The site on cell division protein ZapA, from a Bacillota bacterium, posed a problem of mixed chemistry: a binder had to cover nonpolar side chains on the target's helices while accommodating the acidic and basic residues scattered among them. All structures were modeled, and every binding label was a computed prediction rather than a measurement.

Target sequence: MMGAGSLGEAERGVSGPRKNRVTVNIMDEEYTIRADADPEYMKLLAKVVDERVRAALSANPRLARSRAAILACLSFADDLEKLKARYEELMRMVEEAR

Starting 92-residue minibinder: SEREERLRRLKRLIARILGEIWELMTSDFFDVADSGSDDVRDLLRKAFAEFEYHLRKLAKSDDLEQIREVVRDFLKSLFSFFNNIGIEIDPD

Backbone model:
Amino acid sequence: MMGAGSLGEAERGVSGPRKNRVTVNIMDEEYTIRADADPEYMKLLAKVVDERVRAALSANPRLARSRAAILACLSFADDLEKLKARYEELMRMVEEAR
Amino acid sequence: SEREERLRRLKRLIARILGEIWELMTSDFFDVADSGSDDVRDLLRKAFAEFEYHLRKLAKSDDLEQIREVVRDFLKSLFSFFNNIGIEIDPD
Repeated sequence: MMGAGSLGEAERGVSGPRKNRVTVNIMDEEYTIRADADPEYMKLLAKVVDERVRAALSANPRLARSRAAILACLSFADDLEKLKARYEELMRMVEEAR
Repeated sequence: SEREERLRRLKRLIARILGEIWELMTSDFFDVADSGSDDVRDLLRKAFAEFEYHLRKLAKSDDLEQIREVVRDFLKSLFSFFNNIGIEIDPD
């Protein structure tokens, strides 16, 4: 039995999908994440988040780190809304072409 | 003919939107790719190949049904990207 609960969802080799635990570093803090996604993909996402937070700090170096993280979240939300708008435009064009 | 011109215009507009979607999906990964990871380069290569495949199918489409199929296939690829994410942060 593992003691610290750090790998409680380990599997005995390849079987079906399952939650993975991955530790990532964002702005010099560690986070343990449980997700159904591939651990290497999760690490890639962490790098993307870190890059956005660093970009916010570079644009305004006096920001508190927590504020820089909020700005990064807003940037992701903006991208998501833009993607939704492009999707809706695409579906409208396809439906109108009928 | 006018019908052929309308089809070409529709394909150009759709290609533009697909390109904007692709750019939104991949721009962060290009920034990360400079980190030198082979895994990131492989991911980008696969994403570009899928995008190019859909553009090629669009260019070869001769009617609205074929265009709709290309759009559906692209959106399926998009949703597959989001389905790879199910994240729960461990409380401490």

In the starting model, binder helix 1 ran from target Met93 and Leu90, past Arg86 and Leu83, to Val48 and Leu44. Helix 3 reached from target Arg98 and Val94 to Tyr87 and Tyr41. All mutations were in the binder, and each mutant was built on and compared with the template, the best design up to that point.

Mutant p.Phe29Tyr with p.Leu78His was annotated as affinity-lowering in the prediction. Phe29 had rested on target Leu44 and Val48, whereas Leu78 had no stable partner. No reliable complex emerged. A hydroxyl may have been unwelcome on that nonpolar patch, or histidine may have disturbed the binder's own packing.

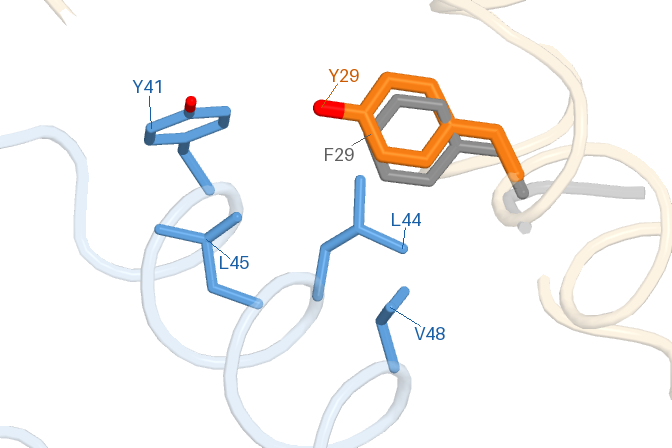
The p.Phe29Tyr site is shown with target Tyr41, Leu44, Leu45 and Val48, with the old side chain gray, the new one orange and target residues blue. Throughout, dashed lines are the polar contacts of just the one model drawn; the text goes by what most predictions agree on, which may be fewer bonds.

For p.Leu10Met with p.Leu13Trp, the computed binding verdict was unfavorable. Met10 settled against target Ala97, which Leu10 had only grazed, and Trp13 retained the contact with target Met93. Binder Asn84, however, left target Tyr41. The local contacts offered no clear reason for the decline.

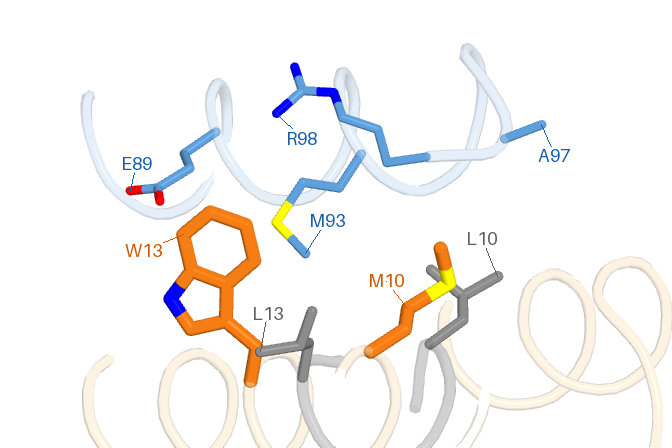
Mutations p.Leu10Met and p.Leu13Trp are shown with target Glu89, Met93, Ala97 and Arg98.

The mutant combining p.Leu13Tyr, p.Asp28Pro, p.Ile85Met and p.Ile89Tyr was predicted to bind less avidly than the template. In a shifted pose, Tyr13 added a hydrogen bond to target Glu89, but Pro28 gave up the salt bridge to target Arg52 and scarcely reached Val48. Met85 kept target Tyr41 without Leu45, and Tyr89 stayed unengaged. The lost charge pair, along with a proline inside helix 1, plausibly outweighed the new bond.

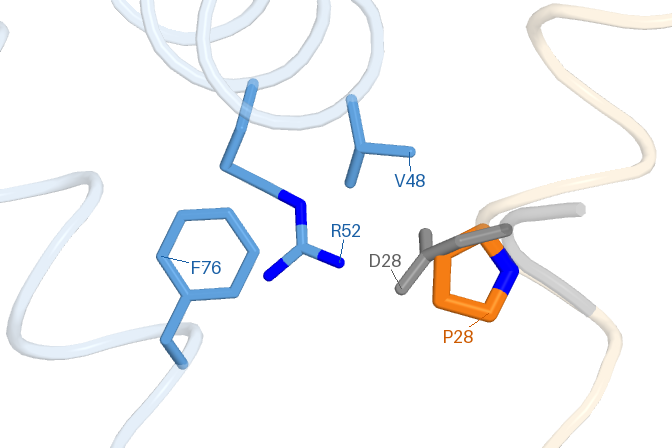
Mutation p.Asp28Pro is shown with target Val48, Arg52 and Phe76.

With p.Ile17Phe, p.Ile21Phe, p.Val32Ile and p.Leu75Glu, the binder was expected to lose much of its affinity. Ile17 had nestled among target Arg86, Glu89, Leu90 and Met93, and Ile21 against Leu83 and Arg86. Val32 had covered target Leu44, Lys47 and Val48, and Leu75 had met Tyr87. The mutant could not be placed with confidence, perhaps because larger side chains crowded these sites while a carboxylate entered a nonpolar contact.

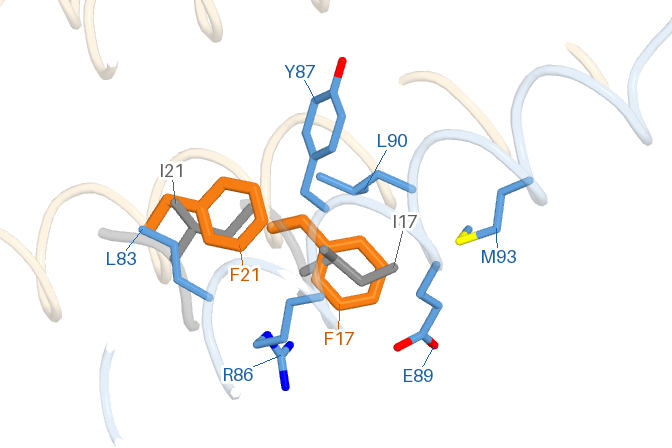
Mutations p.Ile17Phe and p.Ile21Phe are shown with target Leu83, Arg86, Tyr87, Glu89, Leu90 and Met93.

The modeled effect of p.Leu64Trp with p.Glu88Arg was to weaken binding greatly. Leu64 had lain against target Ala97 and Arg98, and Glu88 had formed a salt bridge with target Lys19. No dependable pose was found, and either the bulky indole or the charge reversal could have been responsible.

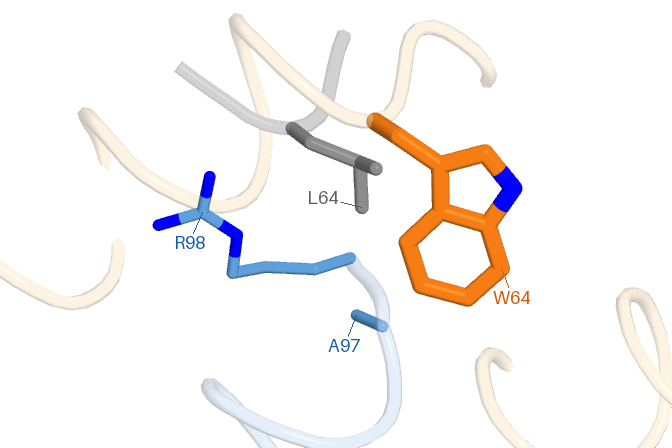
Mutation p.Leu64Trp is shown with target Ala97 and Arg98.

Mutant p.Glu20Lys with p.Leu24Lys was classed as strongly affinity-lowering by the calculation. Glu20 had paired with target Arg86, and Leu24 had leaned on target Lys82 and Leu83. The binding mode became uncertain, consistent with repulsion between the new lysines and this basic stretch, and with the loss of nonpolar cover.

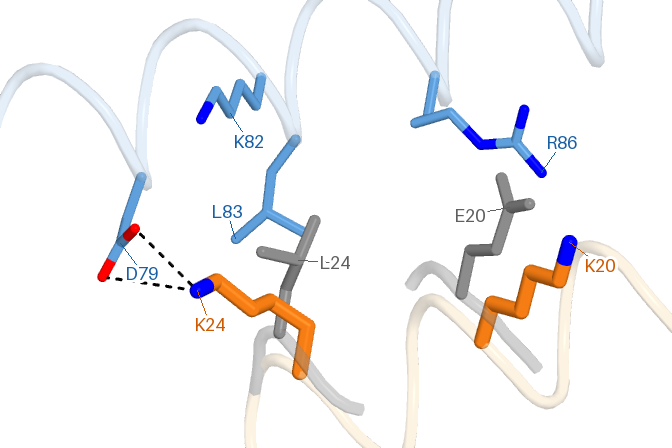
Mutations p.Leu24Lys and p.Glu20Lys are shown with target Asp79, Lys82, Leu83 and Arg86.

For p.Leu13Trp with p.Glu88Ala, predicted binding worsened. Trp13 touched target Glu89 as well as Met93, while Ala88 could not pair with target Lys19. The binder shifted: Ile14 traded target Leu90 for Met93, Ile21 gained Leu90 and Ile85 gained Leu44, but Ile17 left Met93 and Glu20 stopped packing against Arg86. An aromatic residue at position 13 had again accompanied a decline, though never as the sole mutation.

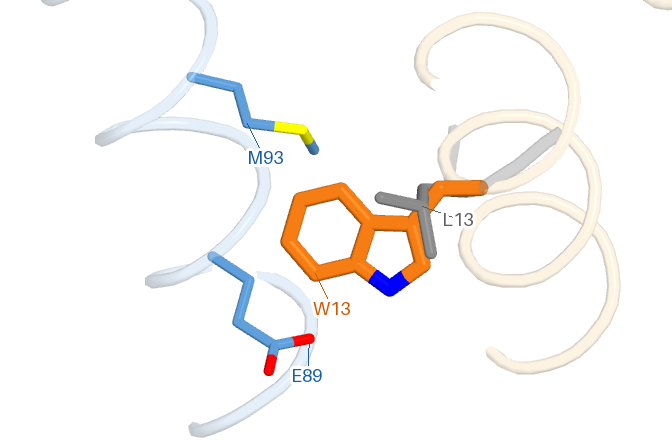
Mutation p.Leu13Trp is shown with target Glu89 and Met93, the old binder superposed on the new pose.

The p.Leu24Asn and p.Arg68Gln mutant was judged likely to bind far less avidly than the template, and it yielded no credible pose. Asparagine put a short, polar group where leucine had covered target Leu83. Glutamine removed a positive charge near target Arg98, but also shortened the side chain that had lain on Val94. Lost packing may have cost more than any relief of repulsion returned.

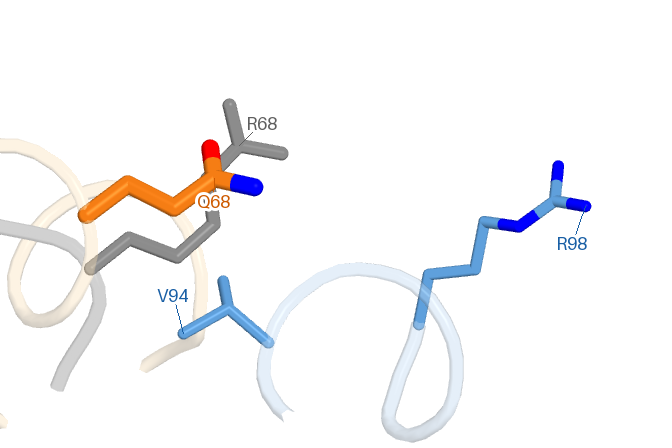
Mutation p.Arg68Gln is shown with target Val94 and Arg98.

With p.Ser35Thr and p.Pro91Phe, the binder was predicted to gain affinity. Ser35 had lacked a stable partner, whereas Thr35 packed against target Lys47 and made a hydrogen bond to it involving the backbone. Position 91 remained unengaged, and binder Asn84 left target Tyr41 as the pose moved. Threonine's added methyl group may have suited the aliphatic stem of the lysine, although the mutations were not tested separately. Both were carried into the new template.

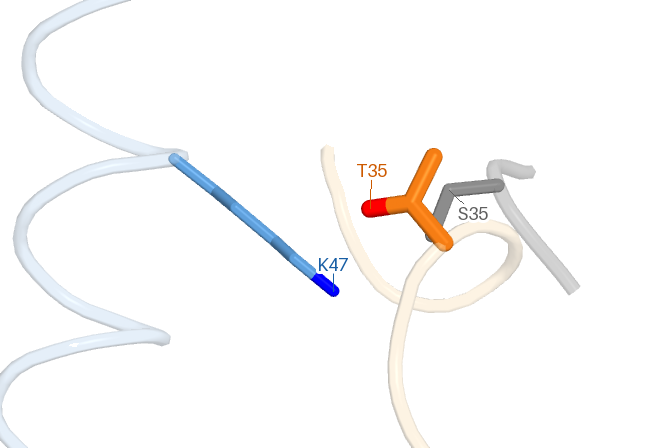
Mutation p.Ser35Thr is shown with target Lys47.

Together, p.Ile17Lys and p.Leu24Lys sharply weakened modeled binding. Lys17 kept target Leu90 and Met93 but lost Arg86 and Glu89. Lys24 formed a salt bridge with target Asp79 while abandoning Lys82 and Leu83. In the altered pose, binder Ile14 left target Leu90, Val32 left Val48, and binder Asp39 approached the like-charged target Glu40. The new salt bridge apparently could not compensate for the lost hydrophobic packing.

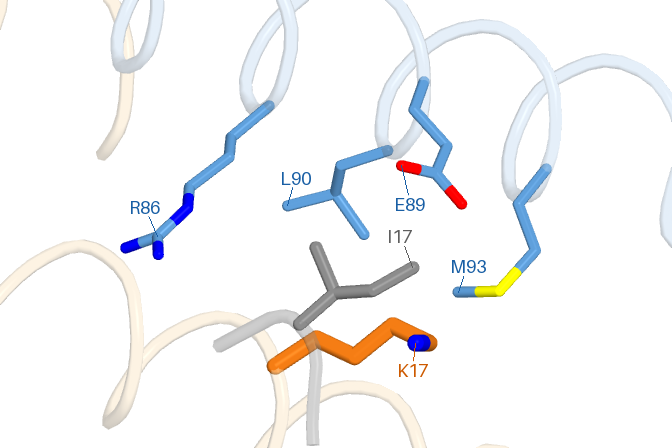
Mutation p.Ile17Lys is shown with target Arg86, Glu89, Leu90 and Met93.

Mutant p.Asp28Pro with p.Asp90Pro received a prediction of lower affinity. Pro28 again forfeited the salt bridge to target Arg52, and binder position 90 had no stable contact before or after. The pose changed, separating Thr35 from target Lys47 and bringing binder Asp31 near target Glu51. The repeated decline suggested that Asp28 was useful despite its proximity to target Asp79, although helix distortion by proline could also explain it.

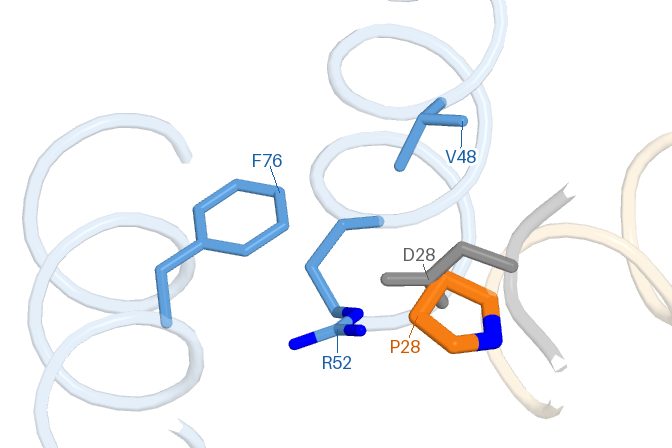
Mutation p.Asp28Pro is shown beside target Val48, Arg52 and Phe76.

For p.Ile17Ala, p.Glu20Val, p.Leu64Phe and p.Arg68Asn, the computed verdict was much poorer binding. No convincing complex was obtained. Alanine was probably too small to fill the site beside target Leu90, and valine could not pair with target Arg86. Phenylalanine added bulk near target Ala97, while asparagine may have been too short to reproduce the hydrogen bonds from Arg68 to the backbone of target Val94 and Ala97.

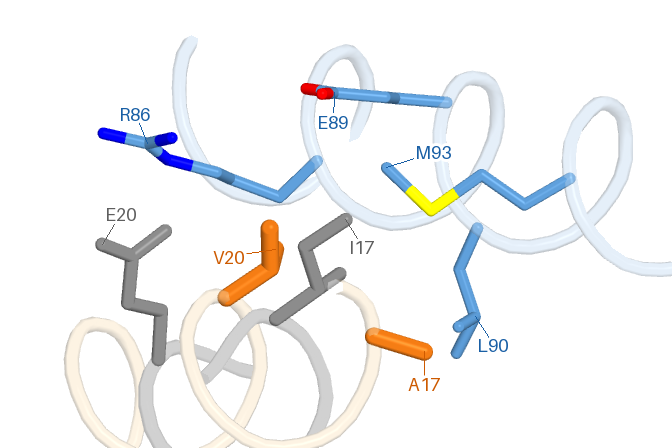
Mutations p.Ile17Ala and p.Glu20Val are shown with target Arg86, Glu89, Leu90 and Met93.

The mutant carrying p.Glu20Ala, p.Leu24His, p.Phe29Leu and p.Arg68Phe was expected to bind far less avidly than the template. Its placement was unresolved, so the cause could not be localized. The mutations removed the polar partners of target Arg86 and the Val94 backbone, put an imidazole beside target Leu83, and shrank the side chain covering target Tyr41, Leu44 and Val48.

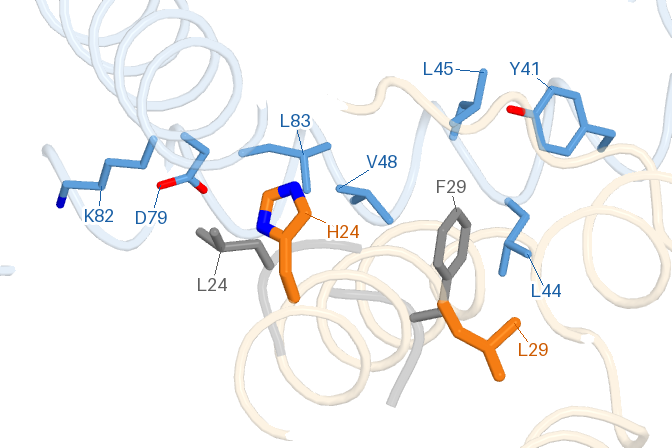
Mutations p.Leu24His and p.Phe29Leu are shown on the earlier design's pose with target Tyr41, Leu44, Leu45, Val48, Asp79, Lys82 and Leu83.

With p.Leu24Ile, p.Phe29Leu, p.Val32Ala and p.Asp90Pro, the binder was predicted to lose affinity. Ile24 preserved the contacts with target Asp79, Lys82 and Leu83, and Pro90 stayed unengaged. Leu29, however, retained only target Leu44, Ala32 retained only Lys47, and Thr35 no longer packed against Lys47. Reduced coverage of target Tyr41, Leu44 and Val48 was the most apparent explanation.

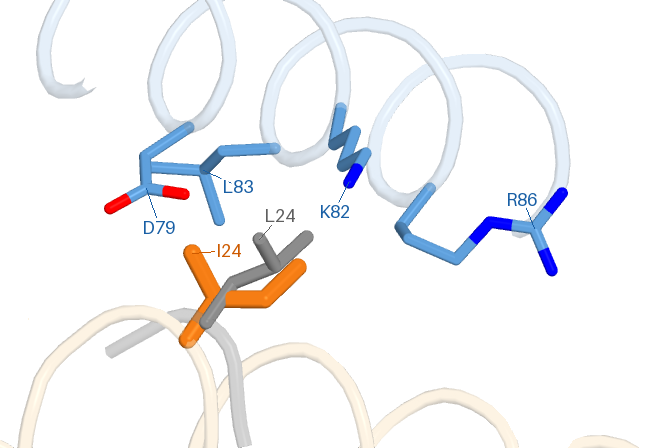
Mutation p.Leu24Ile is shown with target Asp79, Lys82, Leu83 and Arg86.

The computed effect of p.Asp90Tyr with p.Asp92Asn was weaker binding. Neither aspartate had held a stable contact. Tyr90 packed against target Thr32 and made a backbone-to-backbone hydrogen bond with it, Asn92 brushed target Glu30 and Thr32, and binder Leu75 gained target Leu90. These added contacts did not account for the result.

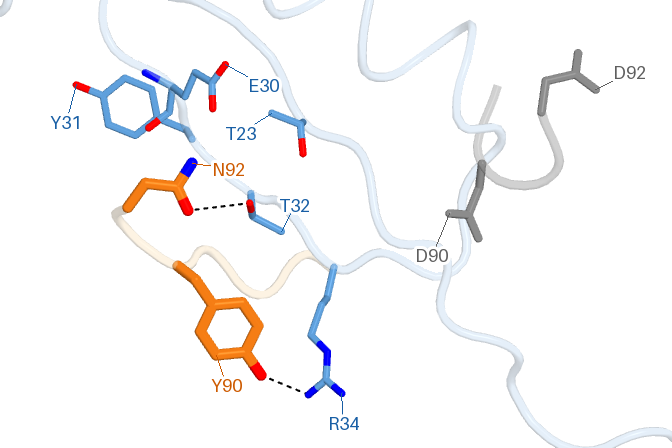
Mutations p.Asp90Tyr and p.Asp92Asn are shown with target Thr23, Glu30, Tyr31, Thr32 and Arg34, the old binder superposed on the new pose.

Mutant p.Arg6Phe, p.Ile17Ala, p.Leu18Thr and p.Glu20Arg was annotated as severely affinity-lowering in the model, with no trustworthy pose. Arg6 had only skimmed target Arg98, but Ile17 and Leu18 had both covered target Leu90. Shrinking them while setting an arginine opposite target Arg86 probably combined poor packing with repulsion.

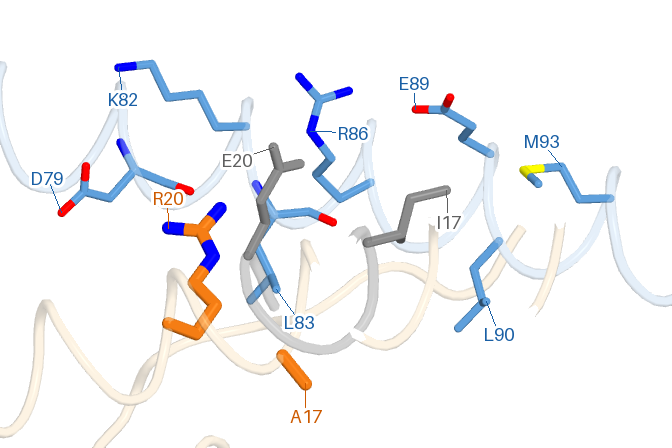
Mutations p.Ile17Ala and p.Glu20Arg are shown on the earlier design's pose with target Asp79, Lys82, Leu83, Arg86, Glu89, Leu90 and Met93.

For p.Leu13Arg, p.Glu20Gln, p.Met25Ala and p.Ile89Ser, predicted binding improved. Arg13 still lay on target Met93, and Gln20 packed against target Arg86 without the salt bridge. Ala25 relinquished target Leu83, and Ser89 lost a marginal contact with target Tyr41. The contacts did not explain the gain, but they showed that the charge pair with Arg86 was dispensable in this combination. All four mutations entered the template.

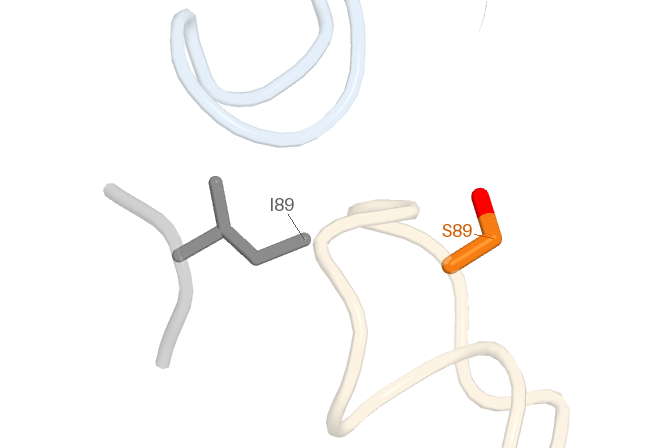
Mutation p.Ile89Ser is shown with the old binder superposed on the new pose and no target residue close enough to be drawn.

The p.Ile14Tyr, p.Asp28Leu, p.Leu64Gln and p.Ile87Gly mutant was modeled as binding far less avidly than the template. Tyr14 extended beyond target Leu90 to Met93 and Val94, hydrogen bonding to their backbone. However, Leu28 exchanged target Val48 and the Arg52 salt bridge for Phe76, Gln64 lost target Arg98, and Gly87 lost target Tyr41. As the binder shifted, Phe29 also left target Tyr41 and Leu45. These losses appeared to outweigh the local gain.

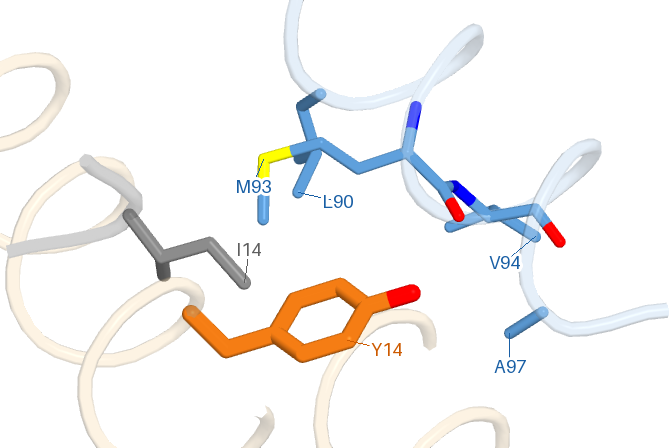
Mutation p.Ile14Tyr is shown with target Leu90, Met93, Val94 and Ala97.

With p.Ile17Val, p.Leu18Met, p.Lys57Arg and p.Leu64Pro, the binder was expected to keep roughly the affinity of the template, which was retained. Val17 and Pro64 preserved their predecessors' contacts, Met18 only grazed target Leu90, and Arg57 stayed unengaged. Binder Ile14 gained target Met93, while Phe29 lost Tyr41 and Leu45, and Val32 lost Leu44. Compact nonpolar residues thus appeared acceptable at positions 17 and 64.

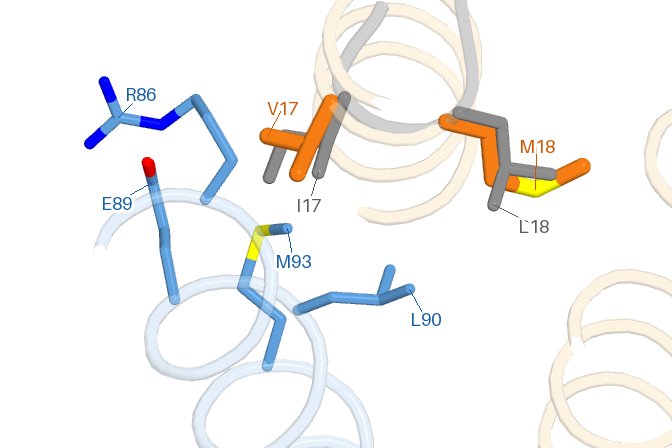
Mutations p.Ile17Val and p.Leu18Met are shown with target Arg86, Glu89, Leu90 and Met93.

The best design overall carried p.Leu13Arg, p.Glu20Gln, p.Met25Ala, p.Ser35Thr, p.Ile89Ser and p.Pro91Phe. Its interface was modeled with confidence, and its predicted binding was far better than that of the starting design.

Final sequence: SEREERLRRLKRRIARILGQIWELATSDFFDVADTGSDDVRDLLRKAFAEFEYHLRKLAKSDDLEQIREVVRDFLKSLFSFFNNIGIESDFD

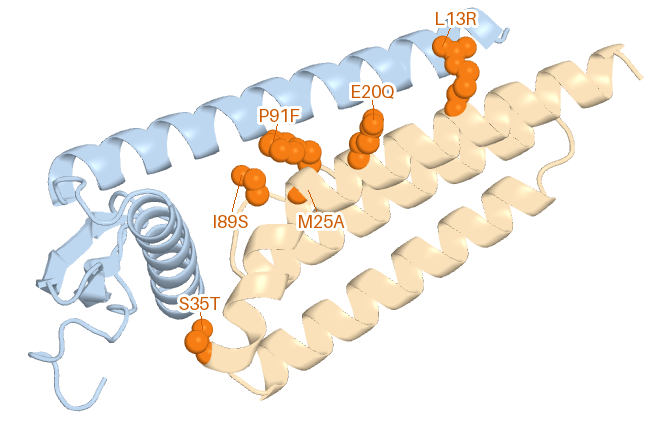
The whole final complex is shown with the target pale blue, the binder pale orange and the side chains that differ from the start as orange spheres.

Because mutations were always combined, preferences at single positions remained inferences. The predictions favored aliphatic residues at binder positions 14, 17, 18, 21 and 24, covering the target from Leu83 to Met93, with isoleucine or valine at 17 and leucine at 24. They favored Phe29 and Val32 over the patch formed by target Tyr41, Leu44, Leu45 and Val48, supported by binder Ile85 and Ile87. Helix 3 supplied a compact nonpolar residue at 64, with Val71 and Leu75 against target Leu90, Val94 and Tyr87.

Among the polar positions, the models favored Asp28 opposite target Arg52, Thr35 beside Lys47, and Arg68 reaching the Val94 backbone. Glutamine or glutamate suited position 20 beside target Arg86, and arginine was accommodated at 13. The predictions disfavored aromatic residues at 13, 17 and 64, alanine or lysine at 17, positive charge at 20, polar residues at 24, proline at 28, and smaller side chains at 29 and 32. New hydrogen bonds or salt bridges did not improve predicted binding when they came with a loss of established packing.